# Side-chain requirements of a minibinder against an Mth938 domain-containing protein

A tryptophan in a loop is the landmark of this site on the Mth938 domain-containing protein from Euteleostomi. The site also includes charged side chains and stretches rich in glycine and proline. The binder, a helical miniprotein of 82 residues, meets this surface mainly through its first helix.

Target sequence: MSSPEIESLSWGQMTVRGCSSTYKDCKVWPGGSRAWDWTETGTKVRTVHNRPGPGLRSGSGPRSEPILGSGPGPHVPGVQPADVDEVLKAGVDTLVIGRGMRAELQVPSSTVDFVRRTGVEVHVLQTEDAVAKYNSLVVRGAKVGGVFHSTC

Starting binder sequence: QEYYERVYSESDYFMDYMEEKIERFKNSRRKRRLFREMLRQLNRYKNELEPKYYDSYEVRRMKRRMRREIREMMRYIRRLMQ

Predicted structure:
Amino acid sequence: MSSPEIESLSWGQMTVRGCSSTYKDCKVWPGGSRAWDWTETGTKVRTVHNRPGPGLRSGSGPRSEPILGSGPGPHVPGVQPADVDEVLKAGVDTLVIGRGMRAELQVPSSTVDFVRRTGVEVHVLQTEDAVAKYNSLVVRGAKVGGVFHSTC
Amino acid sequence: QEYYERVYSESDYFMDYMEEKIERFKNSRRKRRLFREMLRQLNRYKNELEPKYYDSYEVRRMKRRMRREIREMMRYIRRLMQ
């Protein structure tokens, strides 16, 4: 079974070649893919308070008082062995982990060590870079799998 | 409360991501194509933030604010495409 190429990536959307489903977050392995729910292993989005909110420019008048609000925080504790075990059991030589478009999904060193102890090479990258790395390995005929987070 | 914080945090990260892409793309040879794709993403995300009748007042207000900011960013991108 060959590893499927990732066809597209944008914020919150991924497609895999040969699969009609559109994913938000996904797992891929030689011969398959499916949706990934990274919160099932306990990871949560933390909120950091007292930071400026979003905004590029306003055509309306300025506000006269400071604006304080909640901002994004890291997704902790992060990717666990249980998140990647299915992909490893598919018999890959390399695992690629996409940790988000803003790299907010944490990947603990304990998970990286777990993967390496199975004899599998692991790459942990921001998701745009992770998809590029994954696809390069697919083109070379490698047995590569991955788990990808396509938002924060 | 968890819903409010999740939507707010995701929206904030999305806007930061888009702002950085604007800066990267505005000097690109492929500026018009890249910005067209960004406008589609912005519109999709804005539609996902449609206030629902079952949302609390706080959630509805936050969604309307974020939608305004998305529209402003889309207008800015369109100006850069000219």
């Amino acid at each position: 079974m060959s590893s499927p190429e990732i066809e597209s990536l944008s914020w919150g959307q991924m497609t895999v070649r040969g699969c009609s489903s559109t994913y938000k977050d996904c797992k891929v392995w030689p011969g398959g893919s499916r949706a990934w729910d990274w919160t099932e292993t306990g990871t949560k989005v933390r909120t950091v308070h007292n930071r400026p909110g979003p905004g590029l420019r306003s055509g309306s008048g300025p506000r006269s008082e400071p604006i304080l609000g909640s901002g994004p925080g890291p997704h902790v504790p992060g990717v666990q062995p249980a998140d990647v075990d299915e992909v490893l059991k598919a018999g890959v030589d390399t695992l690629v982990i996409g940790r988000g478009m803003r790299a907010e999904l944490q990947v603990p060193s304990s998970t990286v060590d777990f993967v390496r102890r199975t004899g599998v090479e692991v790459h942990v990258l921001q998701t745009e870079d992770a998809v590029a790395k994954y696809n390069s390995l697919v083109v070379r005929g490698a047995k590569v799998g991955g788990v990808f987070h396509s938002t924060c | 409360q968890e819903y409010y914080e999740r939507v707010y945090s995701e929206s904030d990260y999305f806007m930061d991501y888009m702002e950085e892409k604007i800066e990267r793309f505005k000097n690109s040879r492929r500026k018009r194509r890249l910005f067209r794709e960004m406008l589609r993403q912005l519109n999709r995300y804005k539609n996902e933030l449609e206030p629902k009748y079952y949302d609390s007042y706080e959630v509805r207000r936050m969604k309307r604010r974020m939608r305004r900011e998305i529209r402003e960013m889309m207008r800015y991108i369109r100006r850069l495409m000219q």

All structures and changes in binding described here come from computation, not experiment. Each mutant is made from the best design so far, and edits always refer to binder residues.

## 1. Tyr8→Phe/Arg44→Pro/Arg68→Glu

Binder Tyr8, in helix 1, hydrogen-bonds to the backbone of target Ser70. Binder Arg44, in helix 2, bonds to the target's Trp11 backbone and Gln13, while Arg68 in helix 3 has no stable contact. With these edits, the predicted association seems to deteriorate sharply. No reliable pose emerges. Proline plausibly distorts helix 2 as well as removing arginine's bonds, although its effect is not isolated.

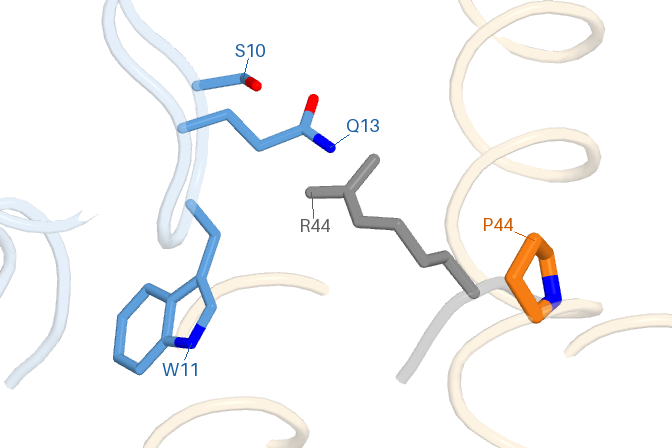
Arg44→Pro beside target Ser10, Trp11 and Gln13, with the old side chain gray, the new one orange and target residues blue. The close-ups each come from a single predicted structure, whose polar contacts are dashed; a bond that most other predictions lack is treated as absent in the text.

## 2. Tyr17→Ala/Arg65→Met/Glu72→Pro

In helix 1, Tyr17 lies against target Trp11, Met101, Arg102 and Glu128, hydrogen-bonding to the last. Neither helix 3 residue steadily touches the target. The combination is worth a look because it greatly impairs predicted binding. The binder cannot be placed with confidence, perhaps owing to the missing ring, the proline in helix 3, or both.

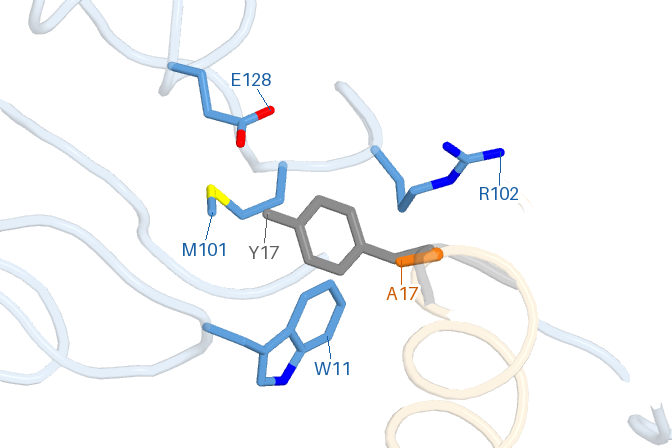
Tyr17→Ala, laid onto the earlier design's pose, with target Trp11, Met101, Arg102 and Glu128.

## 3. Tyr13→Phe

Tyr13, in helix 1, rests on target Pro72, Arg102, Glu104 and Cys152, hydrogen-bonding to Glu104 and the backbone of Pro72 and Gly73. Against the best design so far, this mutant likely ties on predicted binding. In a shifted pose, phenylalanine keeps the packing and adds target Trp11 and Gly73, suggesting that the hydroxyl is dispensable.

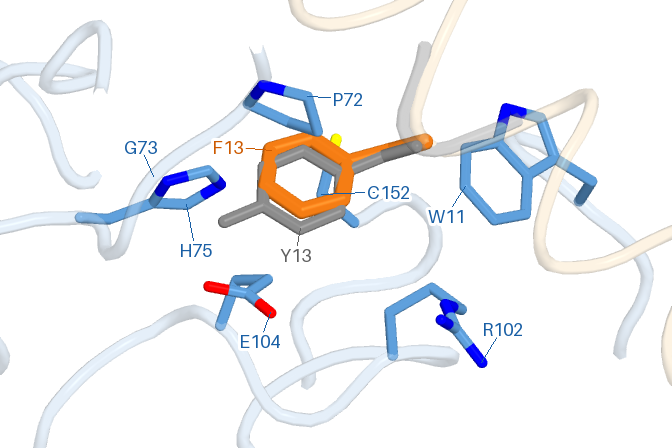
Tyr13→Phe among target Trp11, Pro72, Gly73, Arg102, Glu104 and Cys152.

## 4. Glu5→Lys/Glu20→Arg/Arg65→Glu

In helix 1, Glu5 grazes target Thr47 and His49, and binder Glu20 forms a salt bridge with target Arg102. Binder Arg65 has no steady partner. Under these edits, predicted affinity goes down. Binder Arg20 now sits near target Arg102, and binder Arg6 near target Lys24. Repulsion probably outweighs a new bridge between binder Glu19 and target Arg57.

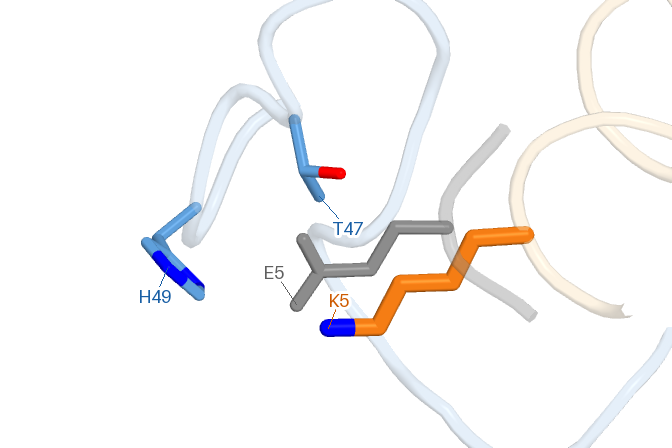
Glu5→Lys beside target Thr47 and His49.

## 5. Arg44→Thr

Binder Arg44, which bonds to the target's Trp11 backbone and Gln13, now changes alone. With threonine, the modelled association seems to deteriorate. The new residue only brushes Gln13, apparently too short to reach arginine's hydrogen-bond partners.

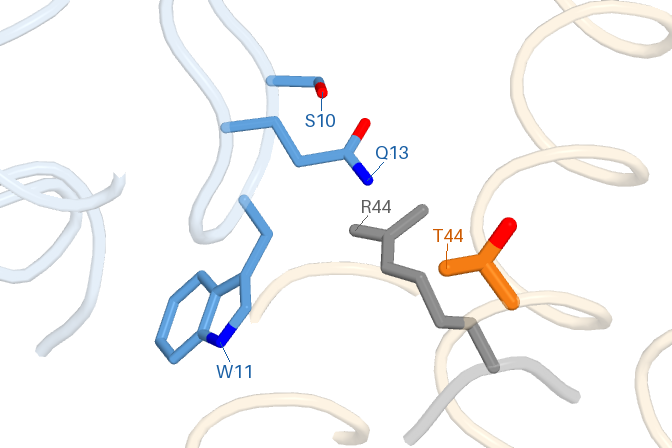
Arg44→Thr beside target Ser10, Trp11 and Gln13.

## 6. Asp12→Tyr

Asp12, in helix 1, sits against target Pro54 and Pro72. The edit merits attention because it improves predicted binding, and it is carried forward. Tyrosine keeps both prolines and also covers target Gly53. Proline rings and exposed glycine backbone probably suit an aromatic face better than a carboxylate. Elsewhere, binder Glu2 and Glu10 gain salt bridges to target Lys44 and Lys24 respectively, and binder Tyr8 replaces Ser9 against target Pro72.

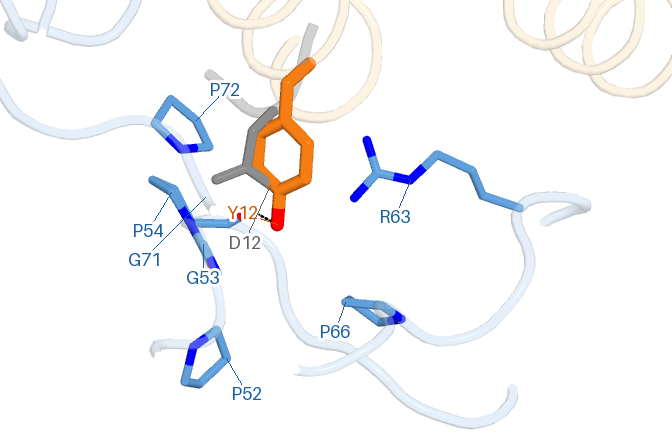
Asp12→Tyr with target Pro52, Gly53, Pro54 and Pro72.

## 7. Glu10→Trp/Glu19→Gln/Gln41→Tyr

Binder Glu10 pairs with target Lys24 and touches Cys152. Binder Glu19 grazes target Arg57, and Gln41, in helix 2, rests on target Ser10. Against the best design so far, this mutant is predicted to lose heavily. Its pose is uncertain. A lost salt bridge and the bulk of the new rings are both possible causes.

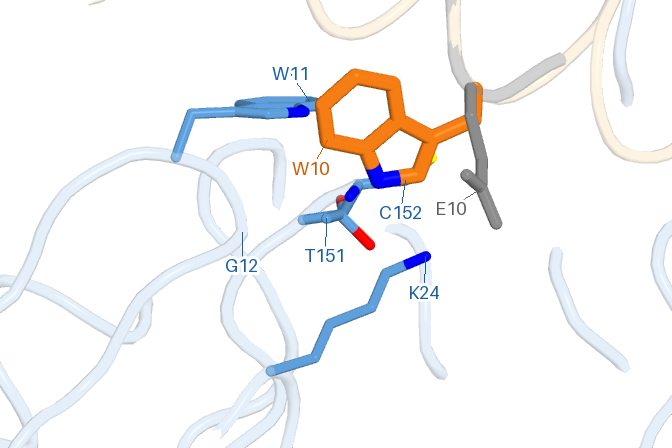
Glu10→Trp, laid onto the earlier design's pose, with target Trp11, Lys24, Thr151 and Cys152.

## 8. Tyr8→Phe

Binder Tyr8 now leans on target Pro72. Under this edit, computed affinity holds steady. Phenylalanine contacts target Gly71 and Pro72, while binder Glu10 settles against target Trp11 and Thr151. The ring appears sufficient without its hydroxyl, but the edit is not retained.

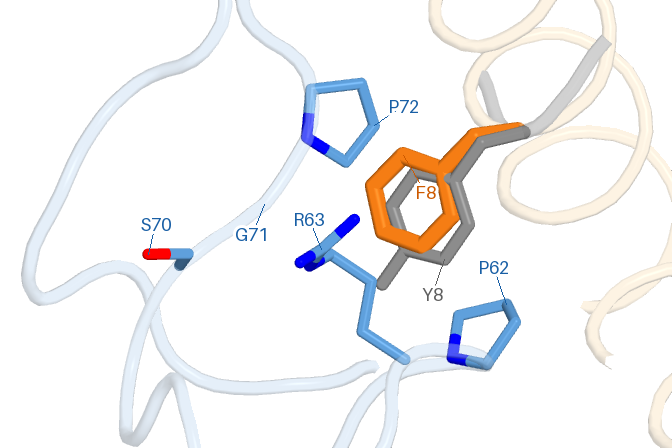
Tyr8→Phe beside target Ser70, Gly71 and Pro72.

## 9. Tyr8→Lys/Tyr13→Asp/Tyr17→Asp

Between them, these binder tyrosines cover the target from Pro72 through Arg102 and Glu104 to Trp11 and Glu128. With all three made charged, the predicted association seems to deteriorate severely. No dependable pose is found. Loss of aromatic surface is a likely cause, perhaps compounded by placing aspartates where target glutamates lie close.

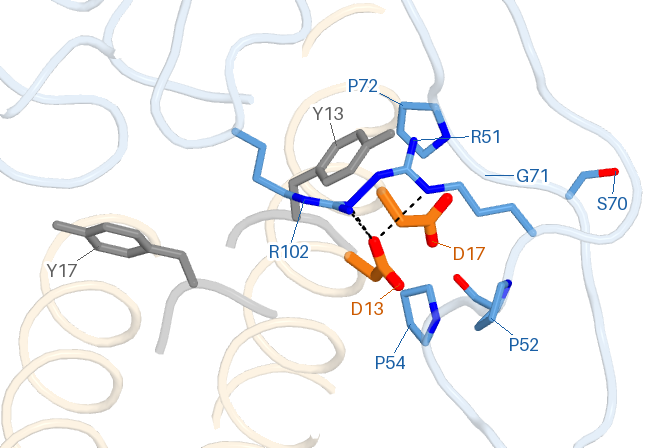
Tyr13→Asp/Tyr17→Asp with target Arg51, Pro54, Pro72 and Arg102.

## 10. Gln41→Tyr

Binder Gln41, which lies on target Ser10, is replaced alone. The edit is instructive because it greatly impairs predicted binding. Tyrosine presses on target Trp11 and bonds to its backbone, but the pose shifts and binder Arg44 loses its packing on target Gln13. The ring may be too bulky for the original arrangement, which could also account for mutant 7.

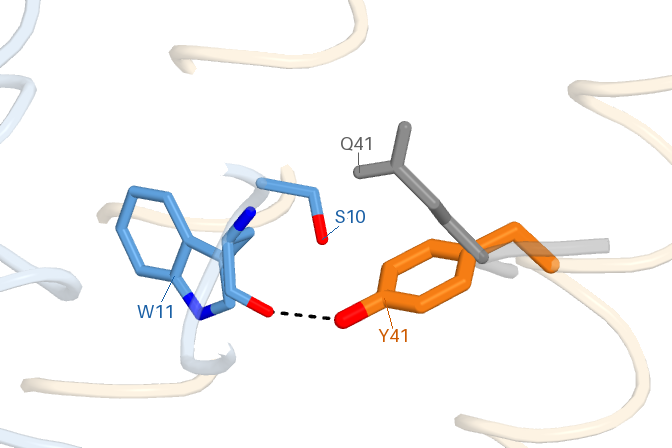
Gln41→Tyr beside target Ser10 and Trp11.

## 11. Glu5→Asn/Tyr13→Phe/Tyr17→Asp

Binder Glu5 skims target Val45 and Thr47. Binder Tyr13 bonds to target Pro72 and Glu104, and binder Tyr17 spans target Trp11, Met101, Arg102 and Glu128. Against the best design so far, the mutant likely loses on modelled binding. In the binder, Asn5 stays peripheral and Phe13 keeps its packing. Asp17 still touches target Trp11 and bridges to Arg102, but leaves Met101 and Glu128. Since Tyr13→Phe was tolerated alone, the ring lost at position 17 is the main suspect.

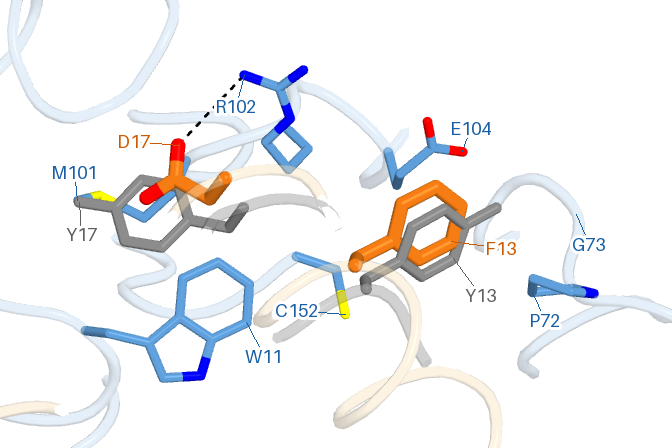
Tyr13→Phe/Tyr17→Asp with target Trp11, Pro72, Met101, Arg102 and Glu104.

## 12. Tyr12→Asn

Binder Tyr12 covers target Gly53, Pro54 and Pro72. Under this edit, expected affinity goes down. Asparagine instead hydrogen-bonds to target Arg63, the pose moves, and the salt bridges to target Lys24 and Lys44 disappear. A small polar group apparently cannot stand in for the ring.

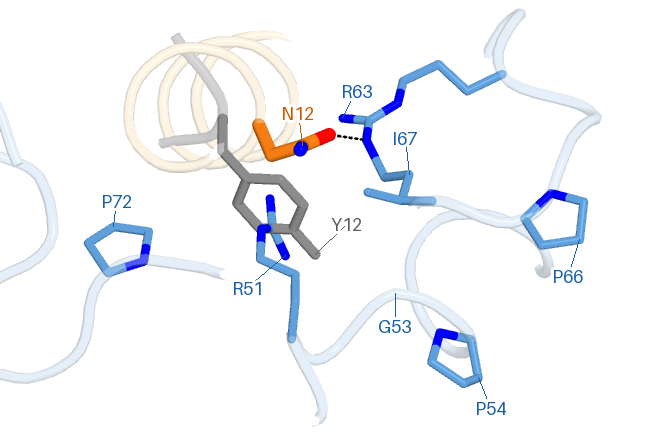
Tyr12→Asn with target Gly53, Pro54, Arg63 and Pro72.

## 13. Asp16→Glu

Asp16, in helix 1, forms a salt bridge with target Arg102. With glutamate, the predicted association seems to hold. The longer side chain reaches target Arg57 as well, but exposed ion pairs often yield little net energy, which may explain the tie. Aspartate stays.

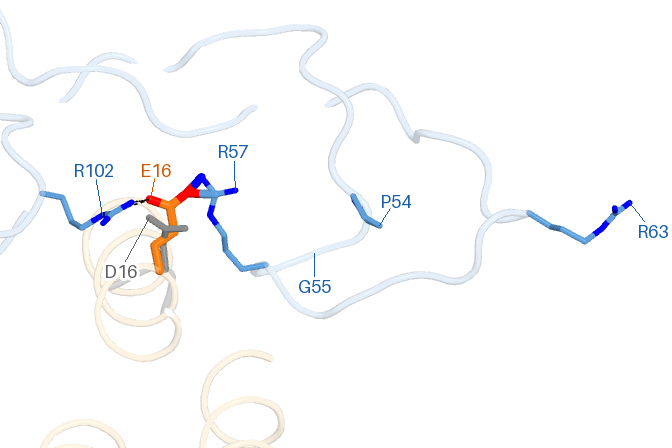
Asp16→Glu with target Arg57, Arg63 and Arg102.

## 14. Tyr13→Phe/Gln41→Thr/Met66→Tyr

Binder Tyr13 bonds to the target's Pro72 backbone and Glu104, binder Gln41 rests on target Ser10, and Met66 in helix 3 has no lasting contact. The combination deserves a look because it improves predicted binding, and all three edits are carried forward.

On the binder, Phe13 preserves the ring's packing, Tyr66 finds no steady partner, and Thr41 only brushes target Ser10 and Trp11. Binder Glu10 gains a hydrogen bond to target Trp11 and packs against it and Thr151. A smaller residue at position 41 may ease the fit, but no single edit can be credited.

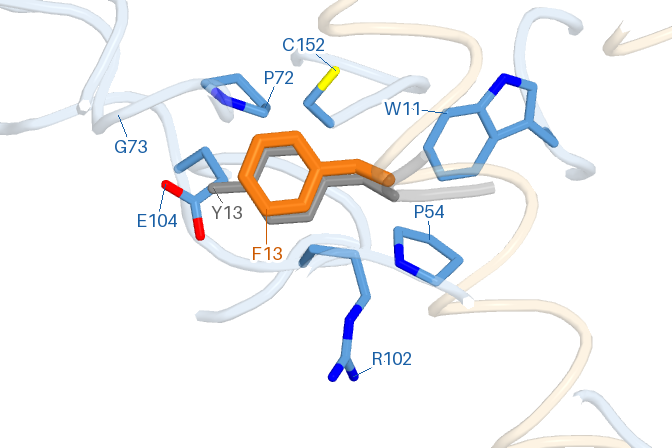
Tyr13→Phe with target Trp11, Pro72, Arg102, Glu104 and Cys152.

## 15. Asp16→Ser/Tyr17→Asp/Tyr66→Phe

Binder Asp16 pairs with target Arg102, binder Tyr17 covers the patch around target Met101 and Glu128, and binder Tyr66 has no stable contact. Against the best design so far, this mutant is predicted to lose by a wide margin. In a shifted pose, the new serine hydrogen-bonds to target Arg102, the aspartate bridges to it, and the phenylalanine meets target Leu56. These contacts apparently fail to replace the ring at position 17, and the loss of binder Asp16 may add to the cost.

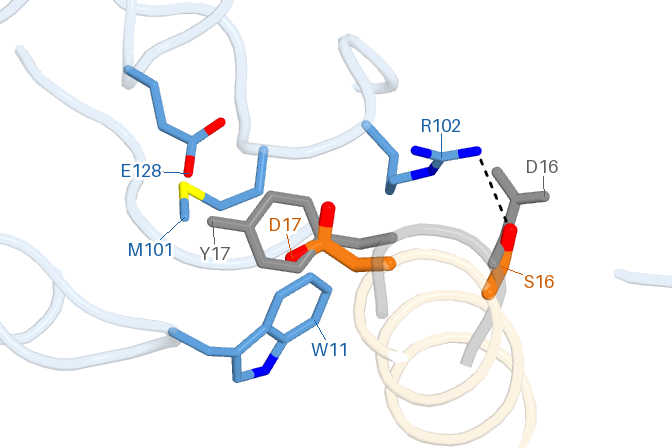
Asp16→Ser/Tyr17→Asp with target Trp11, Met101, Arg102 and Glu128.

## 16. Tyr12→Leu

Binder Tyr12 lies across target Gly53, Pro54 and Pro72, and now also bonds to the Pro52 backbone. Under this edit, predicted affinity falls. Leucine merely grazes target Arg51 and Pro54, the pose shifts, and binder Tyr8 leaves target Gly71 and Pro72. Hydrophobicity alone seems insufficient without tyrosine's reach and flat face.

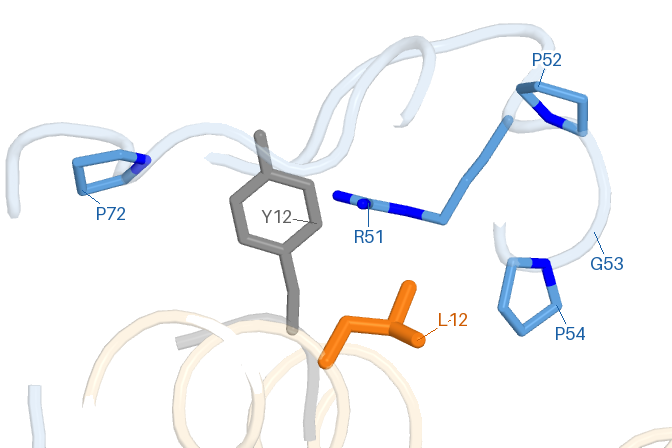
Tyr12→Leu with target Arg51, Pro52, Gly53, Pro54 and Pro72.

## 17. Glu5→Met/Arg6→Ala/Glu19→Asp

Binder Glu5 and Arg6 lightly touch the target around Val45, while binder Glu19 bridges to target Arg57 and Arg63. With these edits, the computed association seems to hold, and none is kept. Methionine reaches target Pro72, while alanine and aspartate make no steady contact. Either the lost bridges matter little or the new packing compensates.

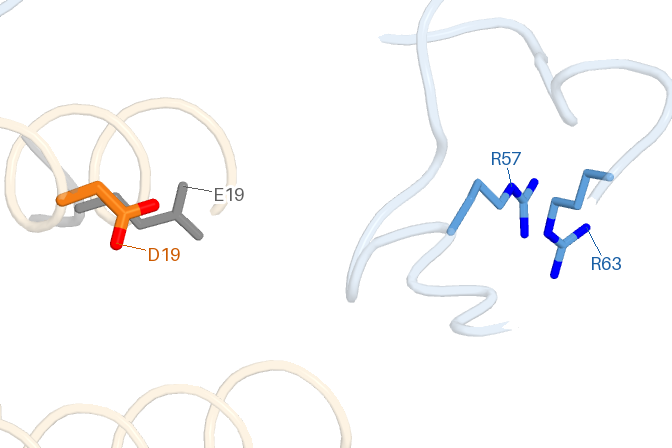
Glu19→Asp with target Arg57 and Arg63.

## 18. Phe13→Thr/Tyr17→Phe/Arg44→Tyr

Binder Phe13 contacts target Pro72, Arg102, Glu104 and Cys152. Binder Tyr17 bonds to target Glu128, and binder Arg44 to target Ser10 and the Trp11 backbone. The mutant is notable because predicted binding hardly moves, and it is not adopted. Threonine touches target Trp11, Arg102 and Cys152, while phenylalanine retains the packing at position 17. The new tyrosine lies on target Gly12 and Gln13, bonding to the Gly12 backbone. Each replacement may preserve enough contact, though gains could be masking losses.

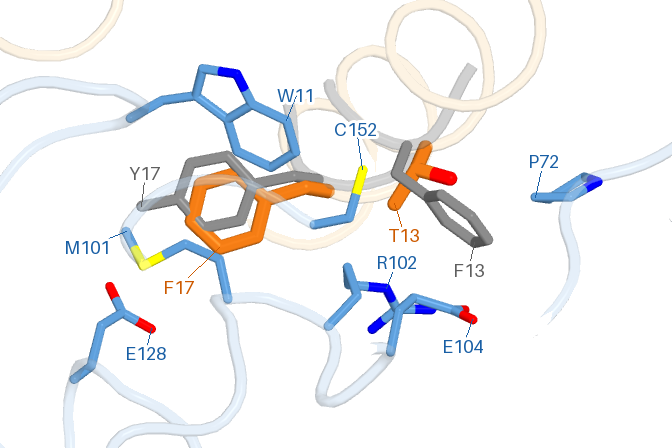
Phe13→Thr/Tyr17→Phe with target Trp11, Met101, Arg102, Glu128 and Cys152.

## 19. Thr41→Phe/Arg44→Asn/Tyr76→Thr

Binder Thr41 skims target Ser10 and Trp11, binder Arg44 bonds to both, and Tyr76 in helix 3 rests on target Pro62. Against the best design so far, this mutant likely loses heavily on predicted binding. Asparagine and threonine make no stable contact. Phenylalanine meets target Trp11, which loses its hydrogen bond to binder Glu10. Bulk at position 41 and short reach at 44 would fit mutants 10 and 5.

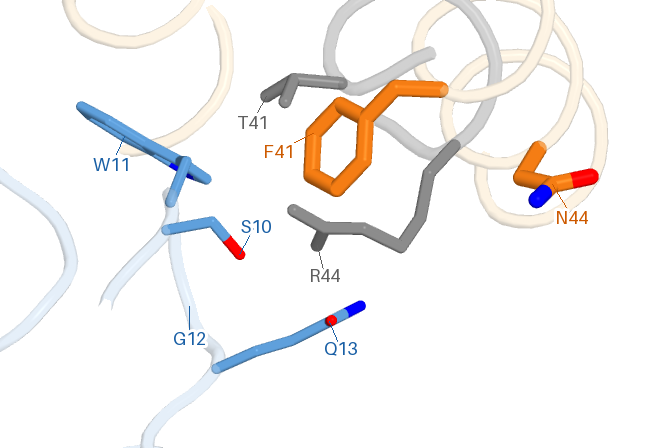
Thr41→Phe/Arg44→Asn with target Ser10, Trp11, Gly12 and Gln13.

## What the target asks of a binder

The best design overall is mutant 14, which carries Asp12→Tyr/Tyr13→Phe/Gln41→Thr/Met66→Tyr relative to the start. Its predicted binding is far better, and its interface is modelled with confidence.

Final binder sequence: QEYYERVYSESYFFMDYMEEKIERFKNSRRKRRLFREMLRTLNRYKNELEPKYYDSYEVRRMKRRYRREIREMMRYIRRLMQ

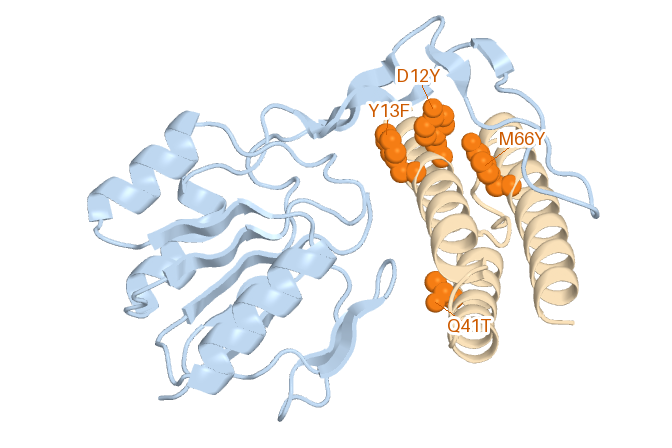
The whole final complex, with the target pale blue, the binder pale orange and side chains that differ from the start as orange spheres.

The predictions favor an aromatic face on binder helix 1. The clearest case is position 12, where tyrosine against target Gly53, Pro54 and Pro72 outperforms aspartate, asparagine and leucine. Binder position 17 appears to need a ring against target Trp11, Met101, Arg102 and Glu128, although the evidence comes from combined edits. Binder positions 8 and 13 accept tyrosine or phenylalanine, and 13 tolerates threonine in one combination.

On helix 2, the predictions favor a modest side chain such as threonine or glutamine at position 41. Position 44 seems to need enough length to reach the target's Trp11 to Gln13 segment, as arginine and perhaps tyrosine provide. Acidic residues at binder positions 2, 10, 16 and 20 complement target Lys44, Lys24 and Arg102, though an extra salt bridge need not help.

The changes to avoid, by these predictions, are removal of the rings at binder positions 12 and 17, an aromatic at 41 and a short side chain at 44. A positive charge facing target Arg102 and proline within the helices are probably unfavorable as well.